The target is a macro domain-containing protein from a Saprospiraceae bacterium: MYQIEKVQGDITRVHTDCIVNAANTWLHGGGGVDGAIHRAAGPELSAECAEYVQENGLLPTGNVMHTTGGDLPVKGVIHTVGPIYREHSPEEADRLLLSCYRNAMAMAESMHYRSIAFPNISTGIYGFPRERAAQLVCRGLKLWQSENWNFVSRVLLVCFDGENLAFYQKYCS

The starting binder is a nanobody, numbered sequentially along its chain: DVQLVESGGGLVQPGGSLRLSCAASESIEGWVLLAWYRQGPGEQRELVAVIFNSGTKYYADSVKGRFTISRDNAKNMVYLLMSNLRPEDTAVYYCNRFPPEPWGQGTQVTVSS

In silico complex, binder last:
Amino acid sequence: MYQIEKVQGDITRVHTDCIVNAANTWLHGGGGVDGAIHRAAGPELSAECAEYVQENGLLPTGNVMHTTGGDLPVKGVIHTVGPIYREHSPEEADRLLLSCYRNAMAMAESMHYRSIAFPNISTGIYGFPRERAAQLVCRGLKLWQSENWNFVSRVLLVCFDGENLAFYQKYCS
Amino acid sequence: DVQLVESGGGLVQPGGSLRLSCAASESIEGWVLLAWYRQGPGEQRELVAVIFNSGTKYYADSVKGRFTISRDNAKNMVYLLMSNLRPEDTAVYYCNRFPPEPWGQGTQVTVSS
């Protein structure tokens, strides 16, 4: 079963097998973690994202897609779109947020990645309440630990700020 | 335990097509994803394609545009339609799900003139 680790730091500098990007449905980058990932990865990752949208349409909320890491020190990047909290009922926003983590974990296992790092998803400008998100994510990750995992053995929760970290420390201990 | 049984492999000429099948021993409805893998001679098993419960798909760069993954929940089947086959596609093909099951026997695909 995998271990859950929590840190405050810069997700573009971690050396896990893959990292998760908090993307938008257009996959064109933006601010925050998404912008930092696109800048650090360079144009190859951005081109893969554009190609995906051209061929498949927008990436729906709760779903994932996979690119190379470009210039990042990782084997791949799993892009996911978190809910904009106010656009959903609280119950639907919860389901969509969990779907981001569930689908990313399943994709990482299928890619035979041993480690995966997550940023905070939807807790910035998308408005997901930080404590609610931490409780939900920790509950999901703990529940899934008992499943059959052949490859994923390390889950790293990378928080930009100390508030999100404190909630993870409270609910993921 | 869940069992996944691969079939449909064979000998095919370059440029040819095959459809692989994966039969599940129980309902696949609600499974997060199903995937096809392959292992060539002396190689490690590699991911070929994924289909999520939502219908979202992933393909390895080496097969993109040539292979199509699909699922039929009513029949508990997953398929890999392979087109424009190349000698490099020669491998034993396996299916699996998430959470993963023990690997089955696989089905041999050989692309040779």
């Amino acid at each position: 079963m995998y271990q859950i680790e929590k840190v405050q730091g810069d997700i573009t500098r971690v050396h896990t097998d893959c990292i998760v990007n908090a993307a938008n449905t257009w996959l064109h980058g933006g601010g925050g973690v998404d912008g930092a990932i696109h800048r650090a990865a360079g144009p190859e990752l951005s081109a893969e994202c554009a190609e995906y949208v051209q061929e498949n349409g927008l990436l729906p909320t709760g779903n994932v897609m996979h690119t190379t890491g470009g210039d990042l020190p990782v084997k791949g990047v799993i892009h996911t779109v978190g809910p904009i909290y106010r656009e959903h009922s609280p119950e639907e926003a919860d389901r969509l947020l969990l779907s981001c983590y569930r689908n990313a974990m399943a994709m990482a296992e299928s890619m035979h990645y041993r480690s995966i790092a997550f940023p905070n998803i939807s807790t910035g400008i998308y408005g997901f309440p930080r404590e609610r998100a931490a409780q939900l994510v920790c509950r999901g990750l703990k529940l899934w630990q008992s499943e059959n995992w052949n490859f994923v053995s390390r889950v790293l929760l990378v928080c930009f700020d100390g508030e999100n970290l404190a909630f993870y420390q409270k609910y993921c201990s | 335990d869940v069992q996944l049984v691969e079939s449909g492999g064979g000998l095919v000429q370059p440029g040819g097509s095959l459809r692989l099948s994966c039969a599940a021993s129980e309902s696949i409805e609600g499974w997060v994803l199903l995937a096809w893998y392959r292992q060539g001679p002396g190689e490690q098993r590699e991911l070929v394609a994924v289909i999520f419960n939502s219908g979202t798909k992933y393909y390895a760069d080496s097969v993109k545009g040539r292979f199509t993954i699909s699922r039929d929940n009513a029949k508990n089947m997953v398929y890999l339609l392979m087109s424009n086959l190349r000698p490099e596609d020669t491998a034993v093909y396996y299916c699996n799900r998430f959470p993963p099951e023990p690997w089955g026997q696989g089905t041999q695909v050989t692309v040779s003139s």

Nothing here has been measured: the structures and the effects on binding are all computed predictions.

If F98H goes into the binder, is the complex more or less stable? Phe98, in the binder's CDR3 loop, rests against Arg102, Ala106 and Glu109 of a target helix and Trp149 of a target loop.

Result: Much less stable, by prediction. The candidate cannot be placed reliably on the target, so the contacts of His98 are unknown. A smaller, more polar ring probably fills the space between helix and loop poorly. The starting design remains the template, the best design so far, from which each candidate is made.

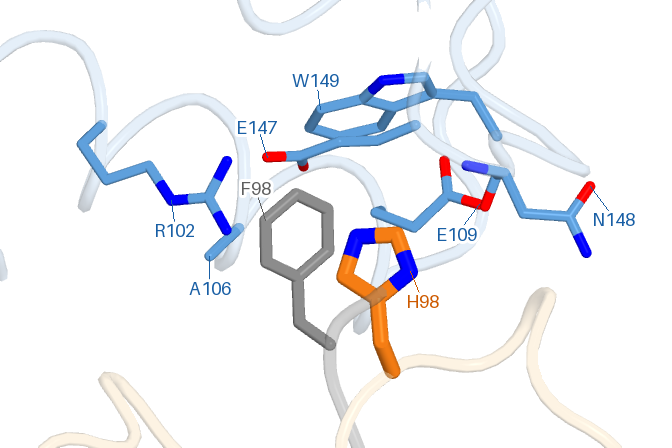
F98H near target Arg102, Ala106, Glu109 and Trp149, with the old side chain in gray, the new one in orange and target residues in blue. Throughout, dashed lines are the polar contacts of just the one model drawn; some don't hold up in repeat predictions, and the text doesn't count them.

Should I prioritize P99L when choosing which binders to make? Pro99, in CDR3, touches Glu147 in the target loop.

Result: No, predicted binding falls sharply, and the template is unchanged. No dependable binding position emerges. Proline restricts the backbone, so it may hold CDR3 in a shape that leucine cannot maintain.

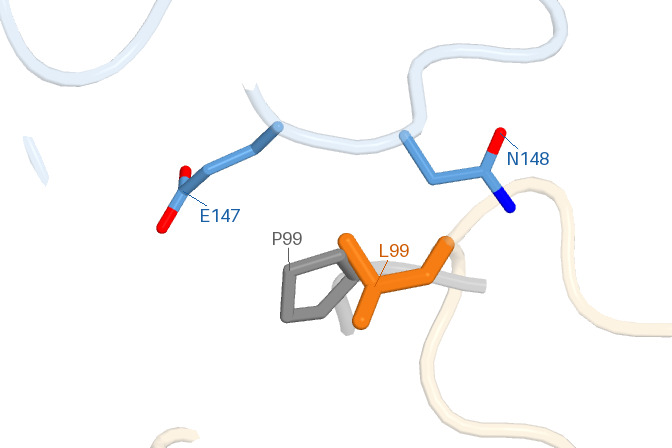
P99L laid onto the template's pose, beside target Glu147 and Asn148.

Is the F52W candidate predicted to be a stronger binder? Phe52, in CDR2, spans Val64 on a target strand and Asn103 and Met107 on the target helix.

Result: No, it is modelled as far weaker and is set aside. Trp52 still meets target Val64 and Met107 but loses Asn103. The larger ring system probably cannot settle between strand and helix as phenylalanine does.

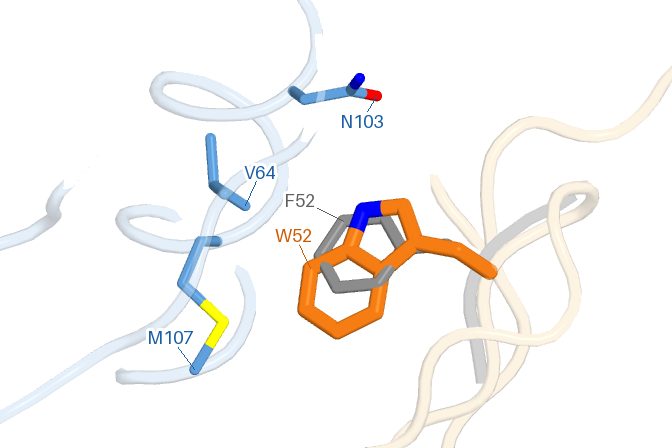
F52W with target Val64, Asn103 and Met107.

Does L33Y/F98V make the complex more or less stable? Leu33, in CDR1, sits against target Ala106, which the binder's Phe98 also touches along with target Arg102, Glu109 and Trp149.

Result: The computed complex is much less stable and its arrangement uncertain, so neither mutation is kept. Tyrosine may crowd the helix while valine leaves a gap, but the two effects cannot be separated.

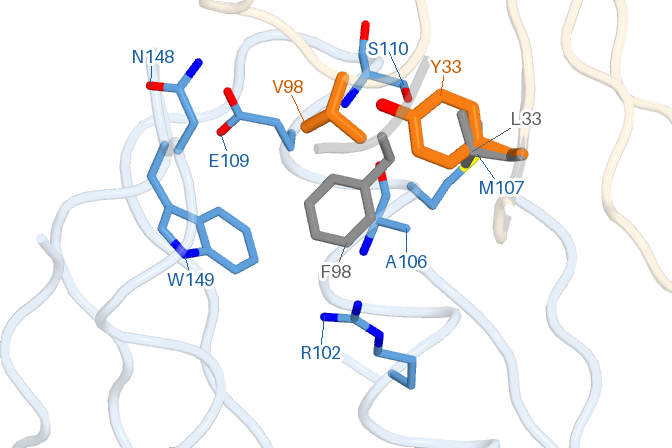
L33Y/F98V laid onto the template's pose, near target Arg102, Ala106, Glu109 and Trp149.

Is L33E worth prioritizing? It puts an acidic side chain where the binder's Leu33 covers the methyl group of target Ala106.

Result: No, binding is expected to drop steeply, and the template stays. The new contacts cannot be read with confidence. Burying a charge against alanine, which offers no polar partner, is a likely cost.

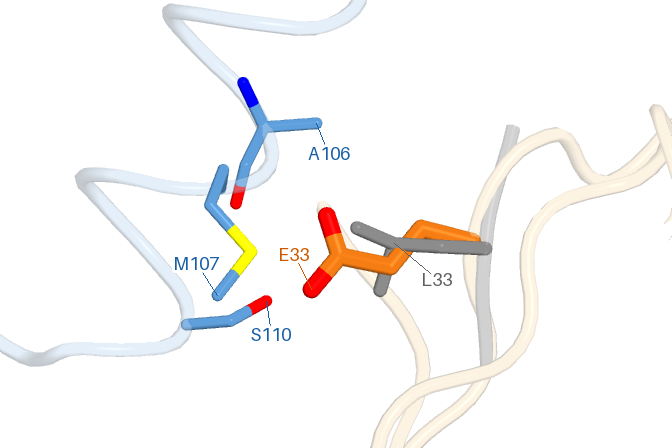
L33E laid onto the template's pose, facing target Ala106, Met107 and Ser110.

Is L33I expected to give a stronger binder? The binder's leucine on target Ala106 becomes its isomer, which branches closer to the backbone.

Result: No, it is predicted to be far weaker, with no trustworthy placement, and leucine is retained. Since isoleucine is just as hydrophobic, this position seems to depend on leucine's shape as well as its nonpolar character.

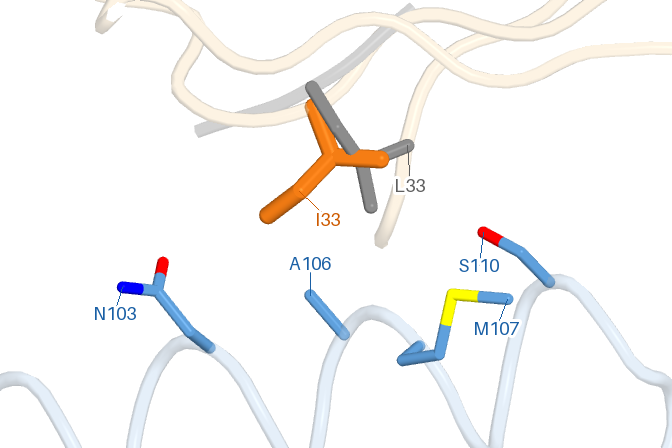
L33I laid onto the template's pose, with target Asn103, Ala106, Met107 and Ser110.

With T56I in the binder, is the complex more or less stable? Thr56, in CDR2, only grazes target Tyr52, Asn63 and Val64.

Result: More stable in the prediction, and this candidate becomes the template. Ile56 makes steady contact with Asn63 on the target strand. Isoleucine keeps threonine's branching and adds nonpolar surface, which probably firms up a loose edge of the interface.

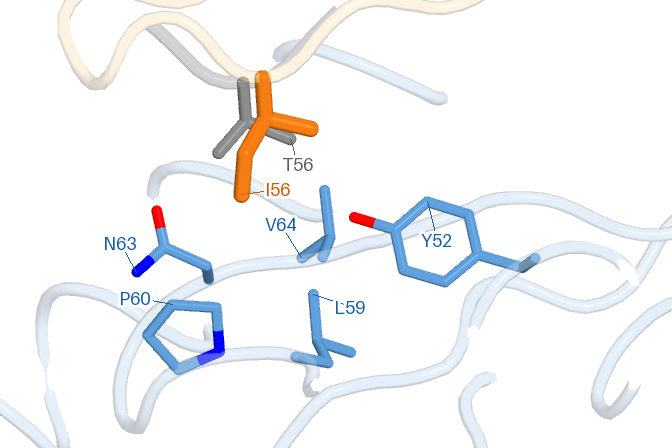
T56I among target Tyr52, Leu59, Pro60, Asn63 and Val64.

Should L34V/F98H be high on my list to make? Leu34, in CDR1, has no lasting contact with the target, while the binder's Phe98 lies against target Arg102, Ala106, Glu109 and Trp149.

Result: No, modelled binding falls far below the template's, and the pair is dropped. The complex has no well-defined geometry. F98H is very damaging alone in the starting design, so it could account for this loss without any harm from L34V.

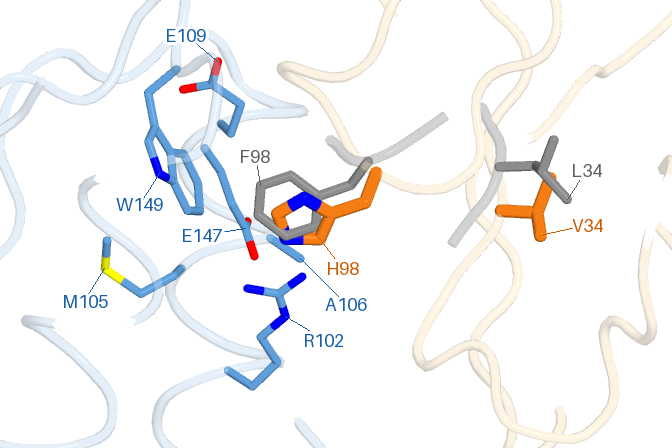
L34V/F98H with target Arg102, Ala106, Glu109 and Trp149.

Is the G30N/L34V candidate modelled as a stronger binder? Gly30 and Leu34 both belong to CDR1, and neither touches the target consistently.

Result: Yes, it is predicted to be stronger, and both mutations join T56I in the template. Asn30 and Val34 make no steady target contact either, so contacts do not explain the gain. An effect on the shape of CDR1 is possible, and neither mutation can be credited alone.

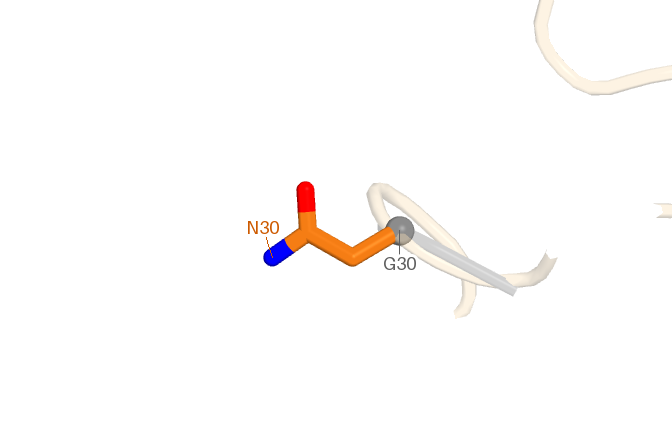
G30N, with no target residue near enough to draw.

If Y58V goes in, does the complex gain or lose stability? Tyr58, in CDR2, lies across His66 of the target strand and Met107 and Met111 of the target helix.

Result: It loses a great deal of predicted stability, so tyrosine stays. Val58 reaches only target Met107, and the binder's Val50 loses its own contact with that methionine. Valine appears too short to bridge strand and helix, and the neighbouring packing may loosen as a result.

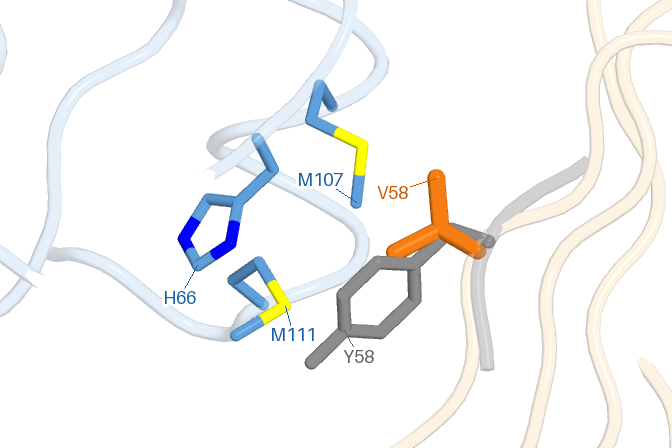
Y58V with target His66, Met107 and Met111.

Should I give P100T priority? Pro100, in CDR3, nestles against target Glu109 and Asn148, and its backbone forms a hydrogen bond with that asparagine.

Result: No, computed binding falls heavily, and the template holds. Where this candidate sits is unclear. Threonine's freer backbone probably no longer keeps CDR3 lined up for the hydrogen bond.

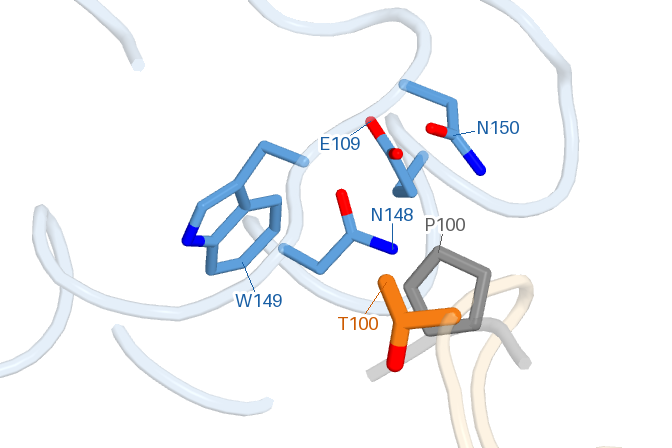
P100T beside target Glu109, Asn148, Trp149 and Asn150.

Is V32G/V50S predicted to be a stronger binder? In the template, Val32 of CDR1 lightly brushes target Arg102, Asn103 and Ala106, while Val50 of CDR2 presses on target Met107.

Result: No, it is expected to bind far more weakly and is discarded. No reliable complex is found. Serine may take nonpolar cover from the methionine and glycine may loosen CDR1, but either or both could be responsible.

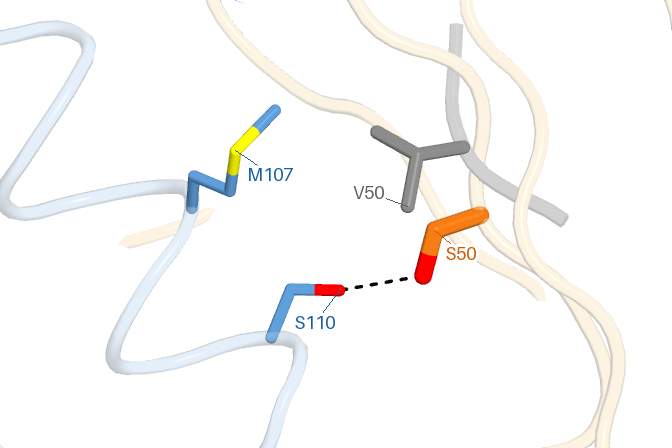
V50S near target Met107 and Ser110.

Is the complex more or less stable with Y58H/F98V? The binder's Tyr58 covers target His66, Met107 and Met111, and its Phe98 meets target Arg102, Ala106, Glu109 and Trp149.

Result: Far less stable as modelled, so the template keeps both residues. His58 holds target His66 and Met107 but loses Met111. Val98 touches target Ala106, Glu109 and Ser110, giving up Arg102 and Trp149.

Nearby, the binder's Pro99 moves from target Glu147 to Asn148 and Trp149, and its Pro100 no longer rests against target Glu109 and Asn148. The binder's Arg97 also comes close to the like charge of target Arg102. The smaller side chains seem to let CDR3 slip, though each mutation's share is unknown.

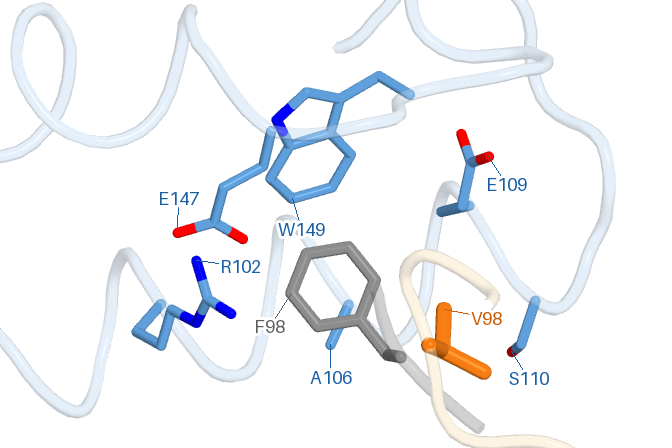
F98V with target Arg102, Ala106, Glu109, Ser110 and Trp149.

When choosing what to make, should I favor Y58W/P99E? The binder's Tyr58 contacts target His66, Met107 and Met111, and its Pro99 leans on target Glu147.

Result: No, predicted binding is much lower, the placement is doubtful, and the template stands. Glutamate removes proline's rigidity and may be repelled by target Glu147, while tryptophan may be too bulky for the tyrosine's site. This candidate cannot distinguish those causes.

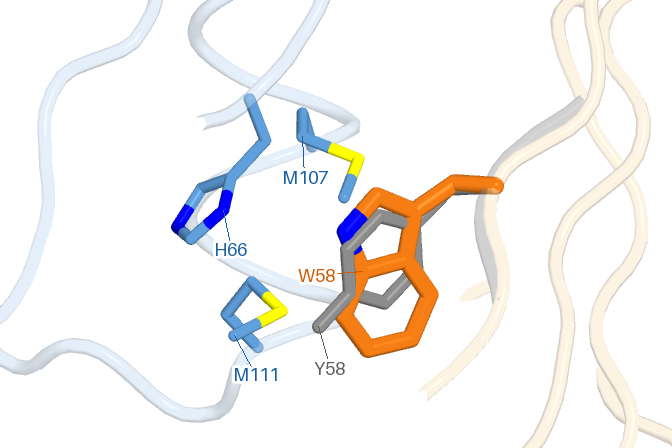
Y58W laid onto the template's pose, with target His66, Met107 and Met111.

Is the L33I/S54Y candidate expected to be a stronger binder? The binder's Leu33 rests on target Ala106, and Ser54, in CDR2, forms a hydrogen bond with target Asn63.

Result: No, it is computed to be far weaker and is not carried forward. Its contacts are too uncertain to describe. L33I alone causes a large predicted loss in the starting design and may suffice here. Tyrosine could also break the serine's hydrogen bond, but that effect is not isolated.

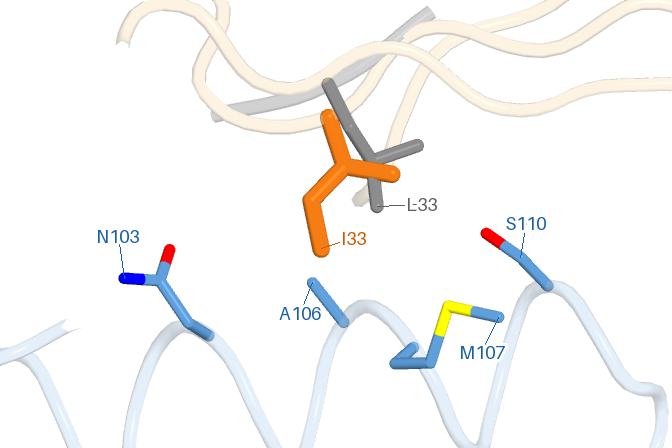
L33I laid onto the template's pose, near target Asn103, Ala106, Met107 and Ser110.

The best design overall is G30N/L34V/T56I, predicted to bind far better than the starting nanobody: DVQLVESGGGLVQPGGSLRLSCAASESIENWVLVAWYRQGPGEQRELVAVIFNSGIKYYADSVKGRFTISRDNAKNMVYLLMSNLRPEDTAVYYCNRFPPEPWGQGTQVTVSS

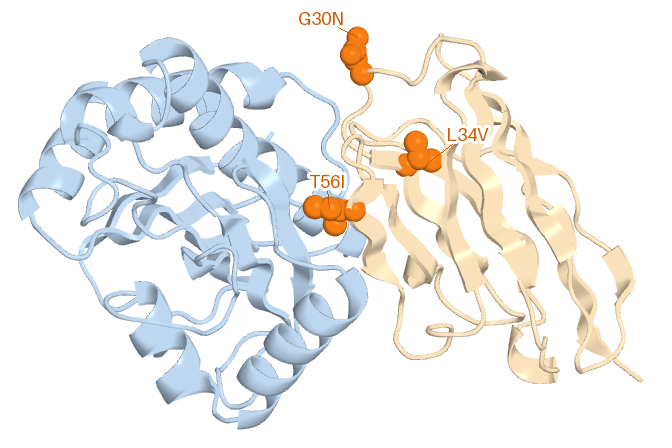
The whole final complex, with the target in pale blue, the binder in pale orange and the side chains of G30N/L34V/T56I as orange spheres.

What does this target want from a binder?

The predictions favor closely fitted, mostly nonpolar side chains along the target helix from Arg102 to Met111. The binder's Leu33 covers target Ala106, its Val50 meets Met107, and its framework Leu47 meets Met111. Framework Tyr37 adds a hydrogen bond to the backbone of target Ser110 and touches target His112, although no candidate varies either framework residue.

Aromatic rings on the binder link that helix to its surroundings: Phe52 and Tyr58 reach the target strand at Val64 and His66, and Phe98 reaches target Trp149. The binder's Pro99 and Pro100 appear to supply a rigid backbone against target Glu147 and Asn148. The room for improvement lies around this core, with isoleucine at binder position 56 against target Asn63, beside the hydrogen bond from Ser54, and with the Asn30 and Val34 pair in CDR1.

The predictions argue against shrinking or enlarging the aromatic side chains, replacing either proline, or putting polar or charged groups into the nonpolar contacts, though some of that evidence comes from paired mutations. Within the core they favor exact shape, since even leucine to isoleucine at binder position 33 carries a large predicted cost.